User: The target is the bacterial divalent-cation tolerance protein CutA: MISDEVWLAISTFPDAEIAGTIAQQLVTAQLAACANVLPGARSIYRWRGKVENASETIVLFKTTRARFAELQKRLKELHPYDVAEIVALPVVDGLPAYLAWVNESCETPSVAKID

The starting nanobody, numbered sequentially along its chain, is: QVQLQESGGGLVQPGGSLRLSCAASGSISDSPTMGWYRQTPGNQRELVATIMPSGGLLYADSLKGRFTISRENAENTVYLQMNSLKPEDTAIYYCKYSVEETLGSVRDYWGQGTQVTVSS

Modelled complex:
């Protein structure tokens, strides 16, 4: 049996303070092992036939395949956008100790008992 | 096009309670993000609490359950119930409404602020 897949989940936010507060909540809830809050993104996109520009904050969540559905649900509940960017990419390889740490950090309290 | 008015601030003794309110006037979209921020002299404003359009609640970690944010959608009004007030809660409290204009873009409206003073 292999450990659960590590997934990189990405979401964007209108400002860094909201993004950081949400990220703290989600890491505290063990829905992600870590969140990198990256302010200063310039988003360029088409909306209703028009090219728009926005200043945004990107958050990179290190989570697992098993936890992503709940992570997405909680992000949707807390997200300031109506249709938020919430996407995931599988991490295909990495430092074994780091990947193990992500799995351990995303375990629920009822599953994570150790003597 | 949207104006916000805070009320309910004032002077209170440690351990006391206050309820702040913020009413919006003018045209406002359905389900804005509504929140409270505070600022002490010489410092940047900090988030206190926010209600998301979905109804999700976000609180600054330092509050430890002492503050509760709520809203009245029919009146476009947001409230902050502050209990167990401490001298470090002394600040100007601002309400903020944020309206999504396009995907990935918001417009912010700020109130003028209401002073909360907790003195021993």
């Amino acid at each position: 049996m292999i450990s659960d897949e590590v997934w990189l989940a990405i979401s964007t936010f209108p400002d860094a303070e909201i993004a950081g507060t949400i990220a703290q909540q989600l890491v505290t809830a063990q829905l992600a092992a870590c969140a990198n809050v990256l302010p200063g993104a310039r988003s360029i996109y088409r909306w209703r036939g028009k090219v728009e520009n926005a200043s945004e904050t990107i958050v990179l969540f290190k989570t697992t395949r098993a936890r992503f559905a709940e992570l997405q649900k909680r992000l949707k509940e807390l997200h300031p956008y109506d249709v938020a960017e919430i996407v995931a990419l599988p991490v295909v390889d990495g430092l074994p100790a780091y990947l193990a740490w992500v799995n351990e950090s995303c375990e629920t309290p009822s599953v994570a008992k150790i003597d | 096009q949207v104006q916000l008015q805070e009320s309910g601030g004032g002077l209170v003794q440690p351990g006391g309670s206050l309820r702040l309110s913020c009413a919006a006037s003018g045209s406002i979209s359905d389900s804005p993000t509504m929140g409270w921020y505070r600022q002490t002299p010489g410092n940047q404003r900090e988030l206190v609490a926010t209600i998301m359009p979905s109804g999700g609640l976000l609180y600054a970690d330092s509050l430890k359950g002492r503050f509760t944010i709520s809203r009245e959608n029919a009146e476009n009004t947001v409230y902050l119930q502050m209990n167990s007030l401490k001298p470090e809660d002394t600040a100007i409290y601002y309400c903020k409404y944020s309206v999504e204009e396009t995907l990935g873009s918001v417009r912010d409206y700020w109130g003028q602020g209401t002073q909360v003073t907790v003195s021993s």

Expert: All structures and binding outcomes here are computational predictions, and none has been measured.

User: Round 1 is I28T+E100V. Binder I28 has no steady target contact, while E100, in CDR3, lies against target Y81 and hydrogen-bonds to the D82 backbone. What happens?

Expert: Predicted affinity rises sharply, and this becomes the parent, the design that further changes build on. V100 gives up the hydrogen bond and rests on target Y81 and D82; T28 makes no steady contact. Removing a negative charge beside acidic D82 plausibly helps, though neither change is tested alone.

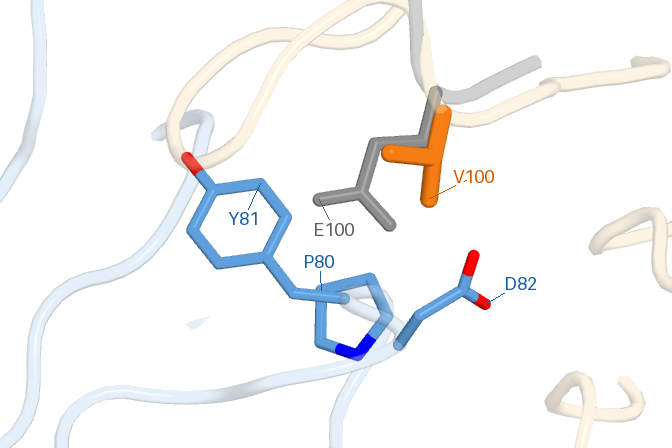
E100V beside target P80, Y81 and D82, with the old side chain gray, the new one orange and target residues blue. Only one of the repeated predictions is pictured each time, with dashes for its possible hydrogen bonds; the description keeps to bonds found in a majority of the models.

User: Round 2 is P53L+G104A. Binder P53, in CDR2, touches target P80, and the backbone of G104, in CDR3, hydrogen-bonds to target Y45 and Y81.

Expert: The pair is predicted to stabilize the complex and is carried forward. L53 spans target P80, Y81 and D82. A104 packs against both tyrosines, keeping only the Y81 bond, and binder S54 loses its bond to target E77. Added nonpolar contact probably outweighs the lost bonds.

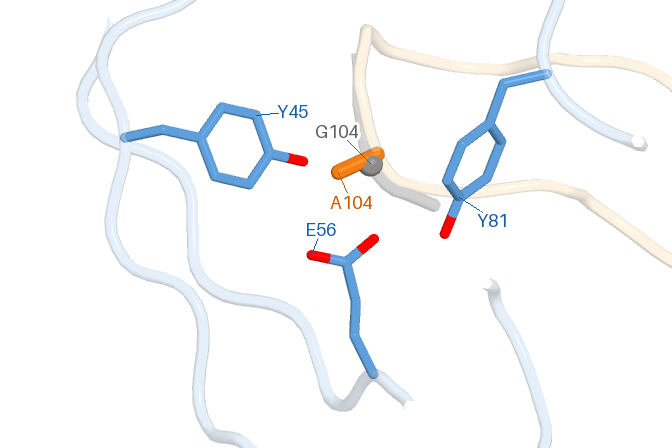
G104A with target Y45, E56 and Y81.

User: Round 3 tries L53F+L58Q in CDR2. L53 covers target P80, Y81 and D82, and L58 sits on the target helix at I18, T21 and I22.

Expert: Predicted affinity falls steeply, so the parent stays. F53 keeps the same partners, but Q58 retains only T21, and binder L47 loses target E17. A polar amide likely suits the helix's isoleucines poorly, although the bulkier F53 may contribute.

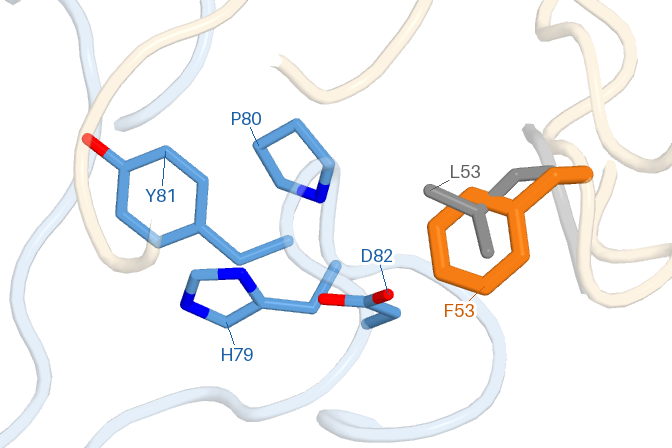
L53F with target H79, P80, Y81 and D82.

User: What about M52F+G56L in round 4? In CDR2, M52 touches target I18, L78 and P80, while G56 shares a backbone hydrogen bond with target E77.

Expert: This is expected to be a much weaker binder and is dropped. F52 reaches only L78, L56 leans on E77 and L78 without the bond, and binder L53 loses its packing. The extra bulk may push CDR2 out of position.

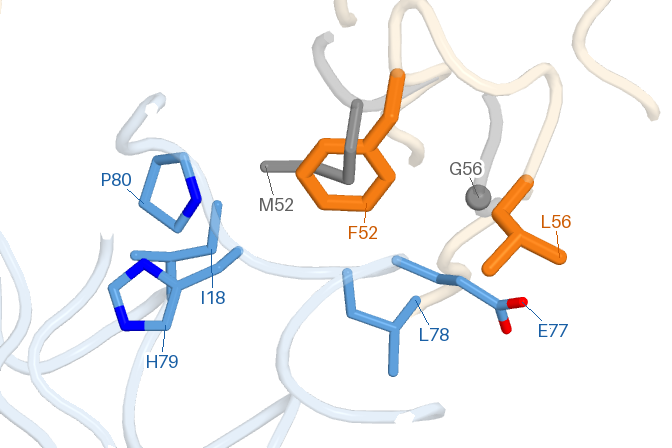
M52F+G56L with target I18, E77, L78 and P80.

User: Round 5 is T102V+S105M in CDR3. T102 hydrogen-bonds to target Y45 and packs against Y45 and W47; S105 only grazes target Y45 and Y81.

Expert: The predicted effect is strongly negative, and the parent stands. The variant cannot be placed reliably, so its contacts are unknown. Valine matches threonine's shape but lacks its hydroxyl, making loss of the Y45 bond a plausible cause.

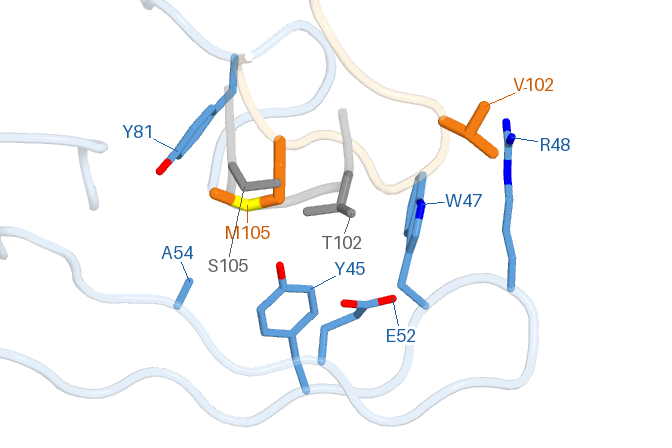
T102V+S105M laid onto the parent's pose, near target Y45, W47 and Y81.

User: Round 6 brings G56R+T102I. G56 bonds to the target's E77 backbone, and T102 engages target Y45 and W47.

Expert: These changes are predicted to destabilize the complex greatly and are discarded. No trustworthy arrangement emerges. Isoleucine also lacks the hydroxyl, and arginine may crowd CDR2.

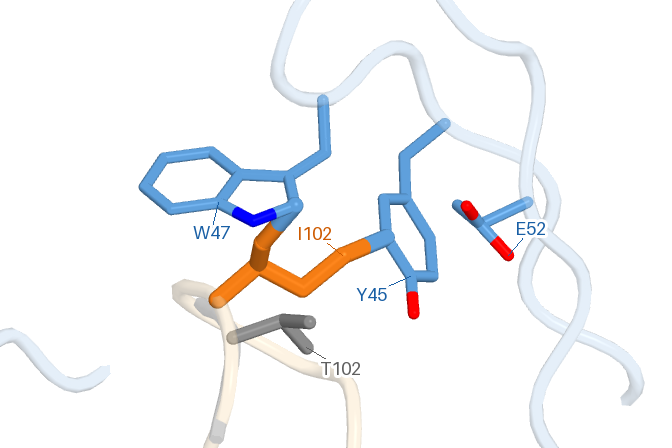
T102I with target Y45, W47 and E52.

User: Round 7 is Y59K+T102I, pairing that same CDR3 change with one at binder Y59, which just brushes target T21 and Q25.

Expert: Predicted affinity again falls a long way, with no reliable pose, and the parent remains. Similar losses with different companion changes point toward T102 mattering, without isolating it.

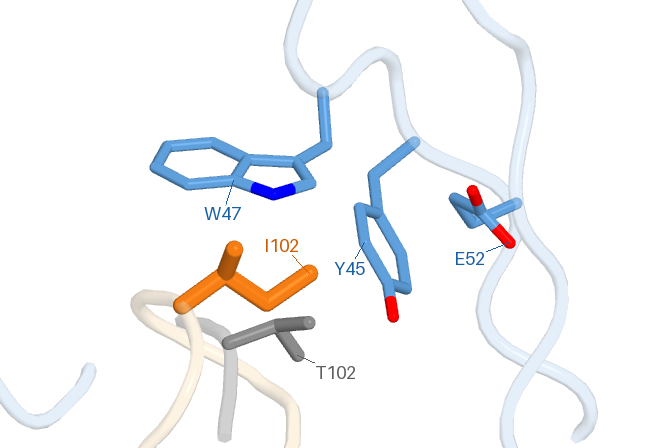
T102I beside target Y45, W47 and E52.

User: Round 8 tries L57H+L103F. Binder L57 skims target Q25 and L78, while L103 nestles against target Y45, W47 and V83.

Expert: The predicted effect is negative, so neither is kept. H57 stays peripheral, F103 loses Y45, and CDR2 loses some packing on target I18 and P80. The rigid ring may fit this hydrophobic patch less well.

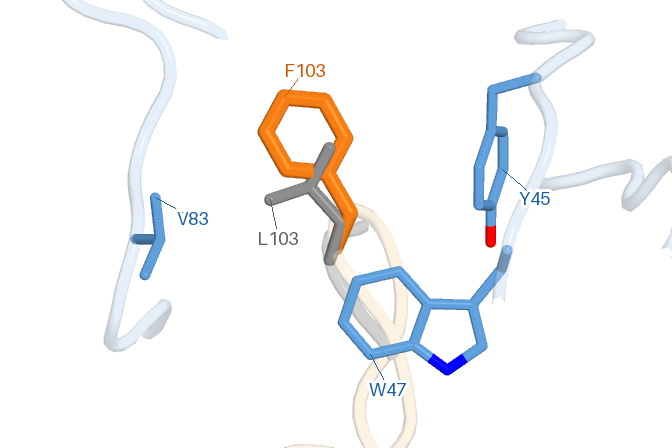
L103F with target Y45, W47 and V83.

User: Round 9 is M52K+G56M. M52 lies against target I18, L78 and P80, and G56 has its backbone bond to target E77.

Expert: A weaker binder is expected, and the parent is retained. K52 trades its packing for hydrogen bonds to the target's E77 and H79 backbones, and M56 rests on E77 and L78. Binder L53 again loses its contacts, suggesting that the new bonds cannot repay the lost packing.

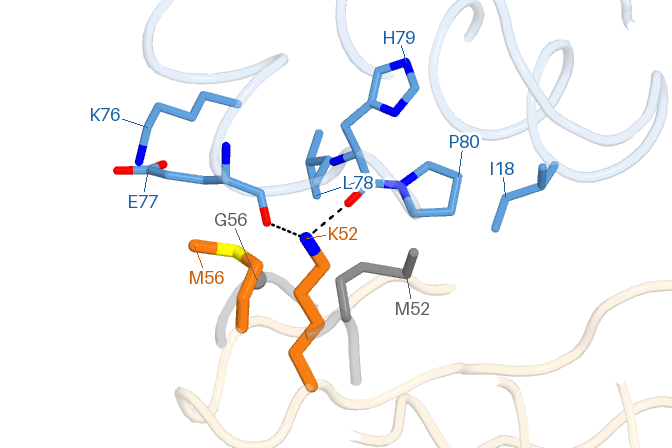
M52K+G56M with target I18, E77, L78, H79 and P80.

User: How does L103V+S105Y fare in round 10? L103 contacts target Y45, W47 and V83; S105 is at the fringe of target Y45 and Y81.

Expert: Predicted affinity is essentially unchanged, so the parent stays. V103 keeps Y45 and W47 but not V83, and Y105 remains marginal. A smaller aliphatic residue seems tolerable at 103.

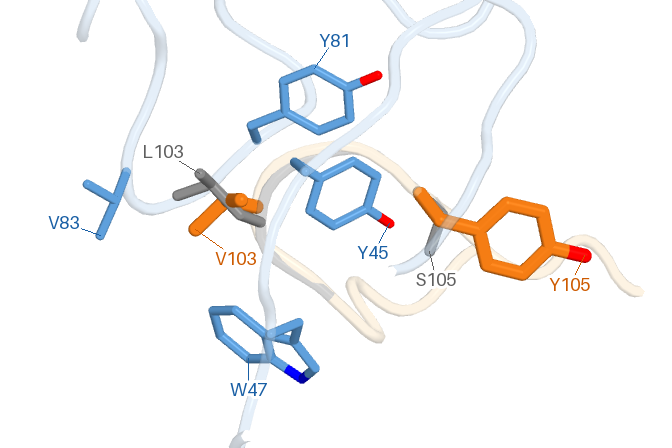
L103V+S105Y with target Y45, W47, Y81 and V83.

User: Round 11 is V99T+A104K. Binder V99 has no steady partner, while A104 touches target Y45 and Y81, with a backbone bond to Y81.

Expert: Predicted affinity rises, making this the new parent. K104 keeps the backbone bond, forms salt bridges with target E56 and E85, hydrogen-bonds to T12, and lies along S43, Y45 and E56. T99 has no steady contact. Lysine reaching an acidic site is the likely explanation, though it is not tested alone.

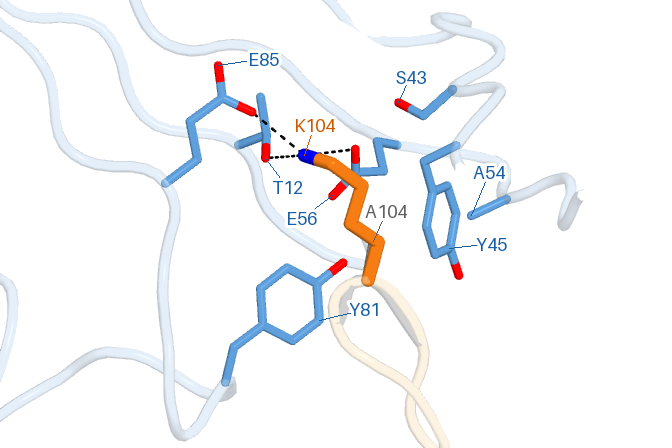
A104K with target T12, S43, Y45, E56, Y81 and E85.

User: Round 12 tries Y59H+E101W. Binder Y59 hardly reaches target T21, and E101 grazes target W47.

Expert: The predicted effect is neutral, and the parent holds. H59 gains a backbone hydrogen bond to target Q25, while W101 still only skirts W47. Both side chains probably lie too far out to matter much.

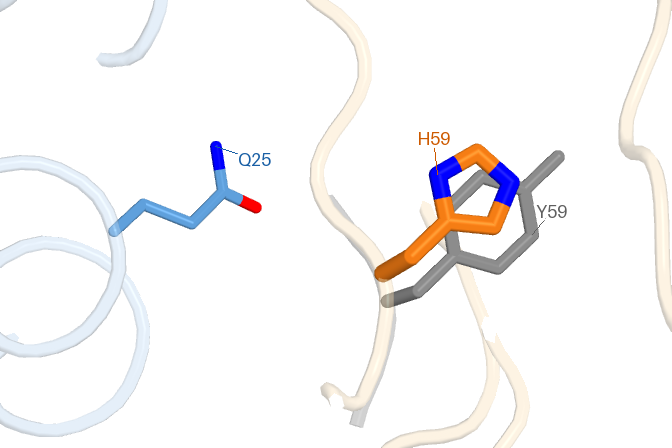
Y59H with target Q25.

User: Round 13 is G56A+D108N. G56 bonds backbone to backbone with target E77; binder D108 has no lasting contact.

Expert: Predicted affinity stays about level, and the pair is not adopted. A56 packs against E77 instead of bonding, while binder S54 regains its E77 backbone bond. A small residue seems to fit here, and the G56 bond appears replaceable.

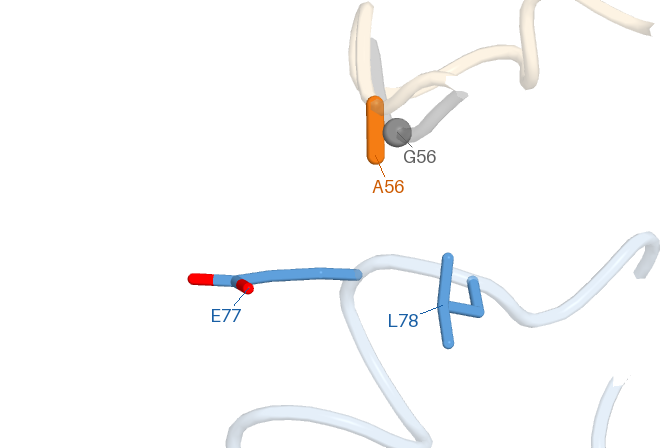
G56A with target E77 and L78.

User: Round 14 brings S54Q+T102P. Binder S54 rests on target E77, and T102 bonds to target Y45 while touching Y45 and W47.

Expert: This is predicted to destabilize the complex severely and is set aside. Q54 contacts target K76 and E77 and hydrogen-bonds to D82, but P102 keeps only W47. Losing Y45 fits the earlier T102 results, and proline may also distort the loop.

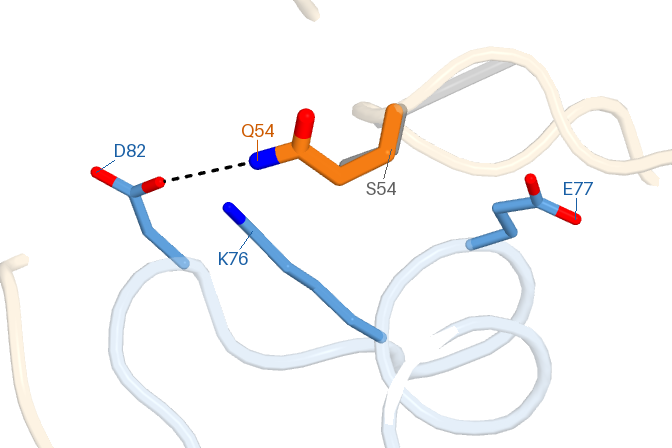
S54Q with target K76, E77 and D82.

User: Round 15 is L58K+K104R. L58 sits on target T21 and I22; K104's contacts include the salt bridges to target E56 and E85.

Expert: A far weaker binder is expected, with no dependable pose, so the parent stays. As in round 3, a polar residue at 58 may suit the helix poorly, though arginine's broader tip could also misfit the acidic site.

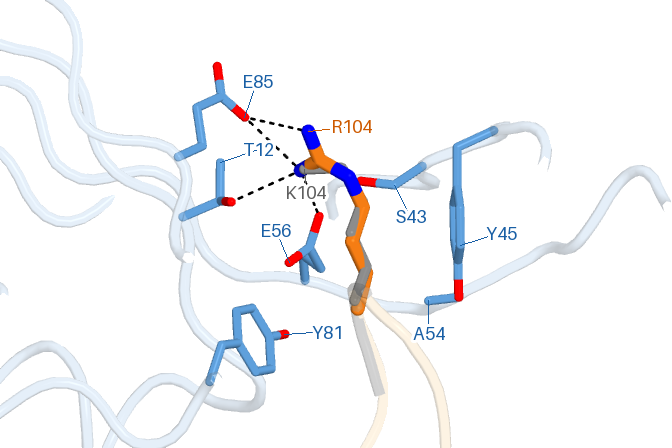
K104R with target T12, Y45, E56 and E85.

User: Round 16 tries V100H+L103M. V100 lies against target Y81 and D82, and L103 against target W47 and V83.

Expert: Predicted affinity falls, and the parent is kept. H100 loses Y81 and scarcely meets D82, whereas M103 keeps both partners. Lost packing at 100 is the likelier cause.

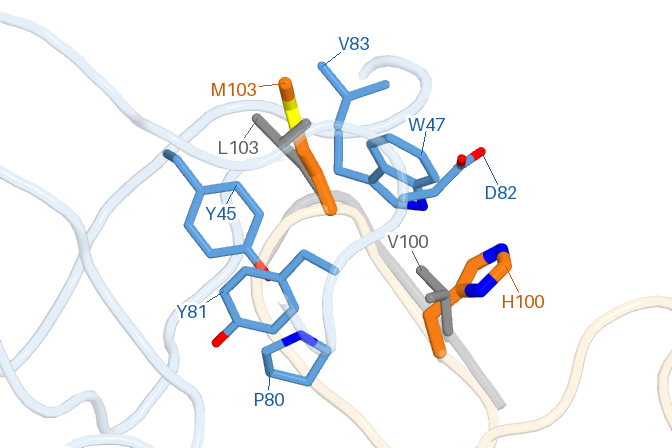
V100H+L103M with target W47, Y81, D82 and V83.

User: Which design is best overall?

Expert: The round 11 design, carrying I28T+P53L+V99T+E100V+G104K, is expected to be a much stronger binder than the start, and its interface is confidently modelled: QVQLQESGGGLVQPGGSLRLSCAASGSTSDSPTMGWYRQTPGNQRELVATIMLSGGLLYADSLKGRFTISRENAENTVYLQMNSLKPEDTAIYYCKYSTVETLKSVRDYWGQGTQVTVSS

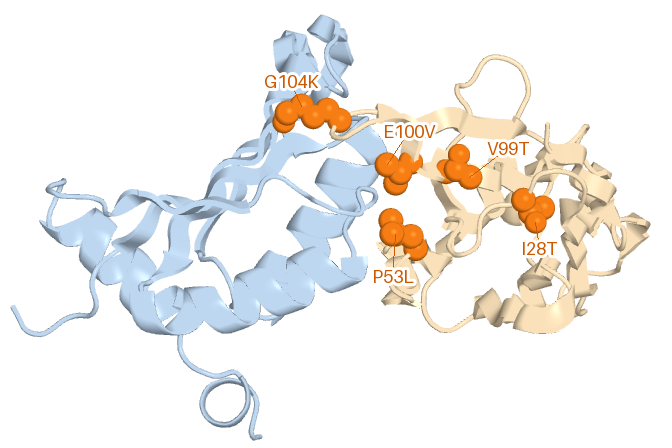
The final complex, with the target pale blue, the binder pale orange and side chains that differ from the start as orange spheres.

User: What does this target want from a binder?

Expert: With changes made in pairs, individual roles are inferred. In CDR3, the predictions favor lysine at 104 for target E56 and E85, threonine's hydroxyl at 102 for target Y45, compact valine at 100 against target Y81 and D82, and an aliphatic residue at 103 against target W47. In CDR2, they favor nonaromatic hydrophobic residues: M52 and L53 along the target stretch from L78 to D82, and L58 on target T21 and I22. They disfavor replacing T102, putting polar or charged residues at 52 or 58, and adding much more bulk than alanine at 56.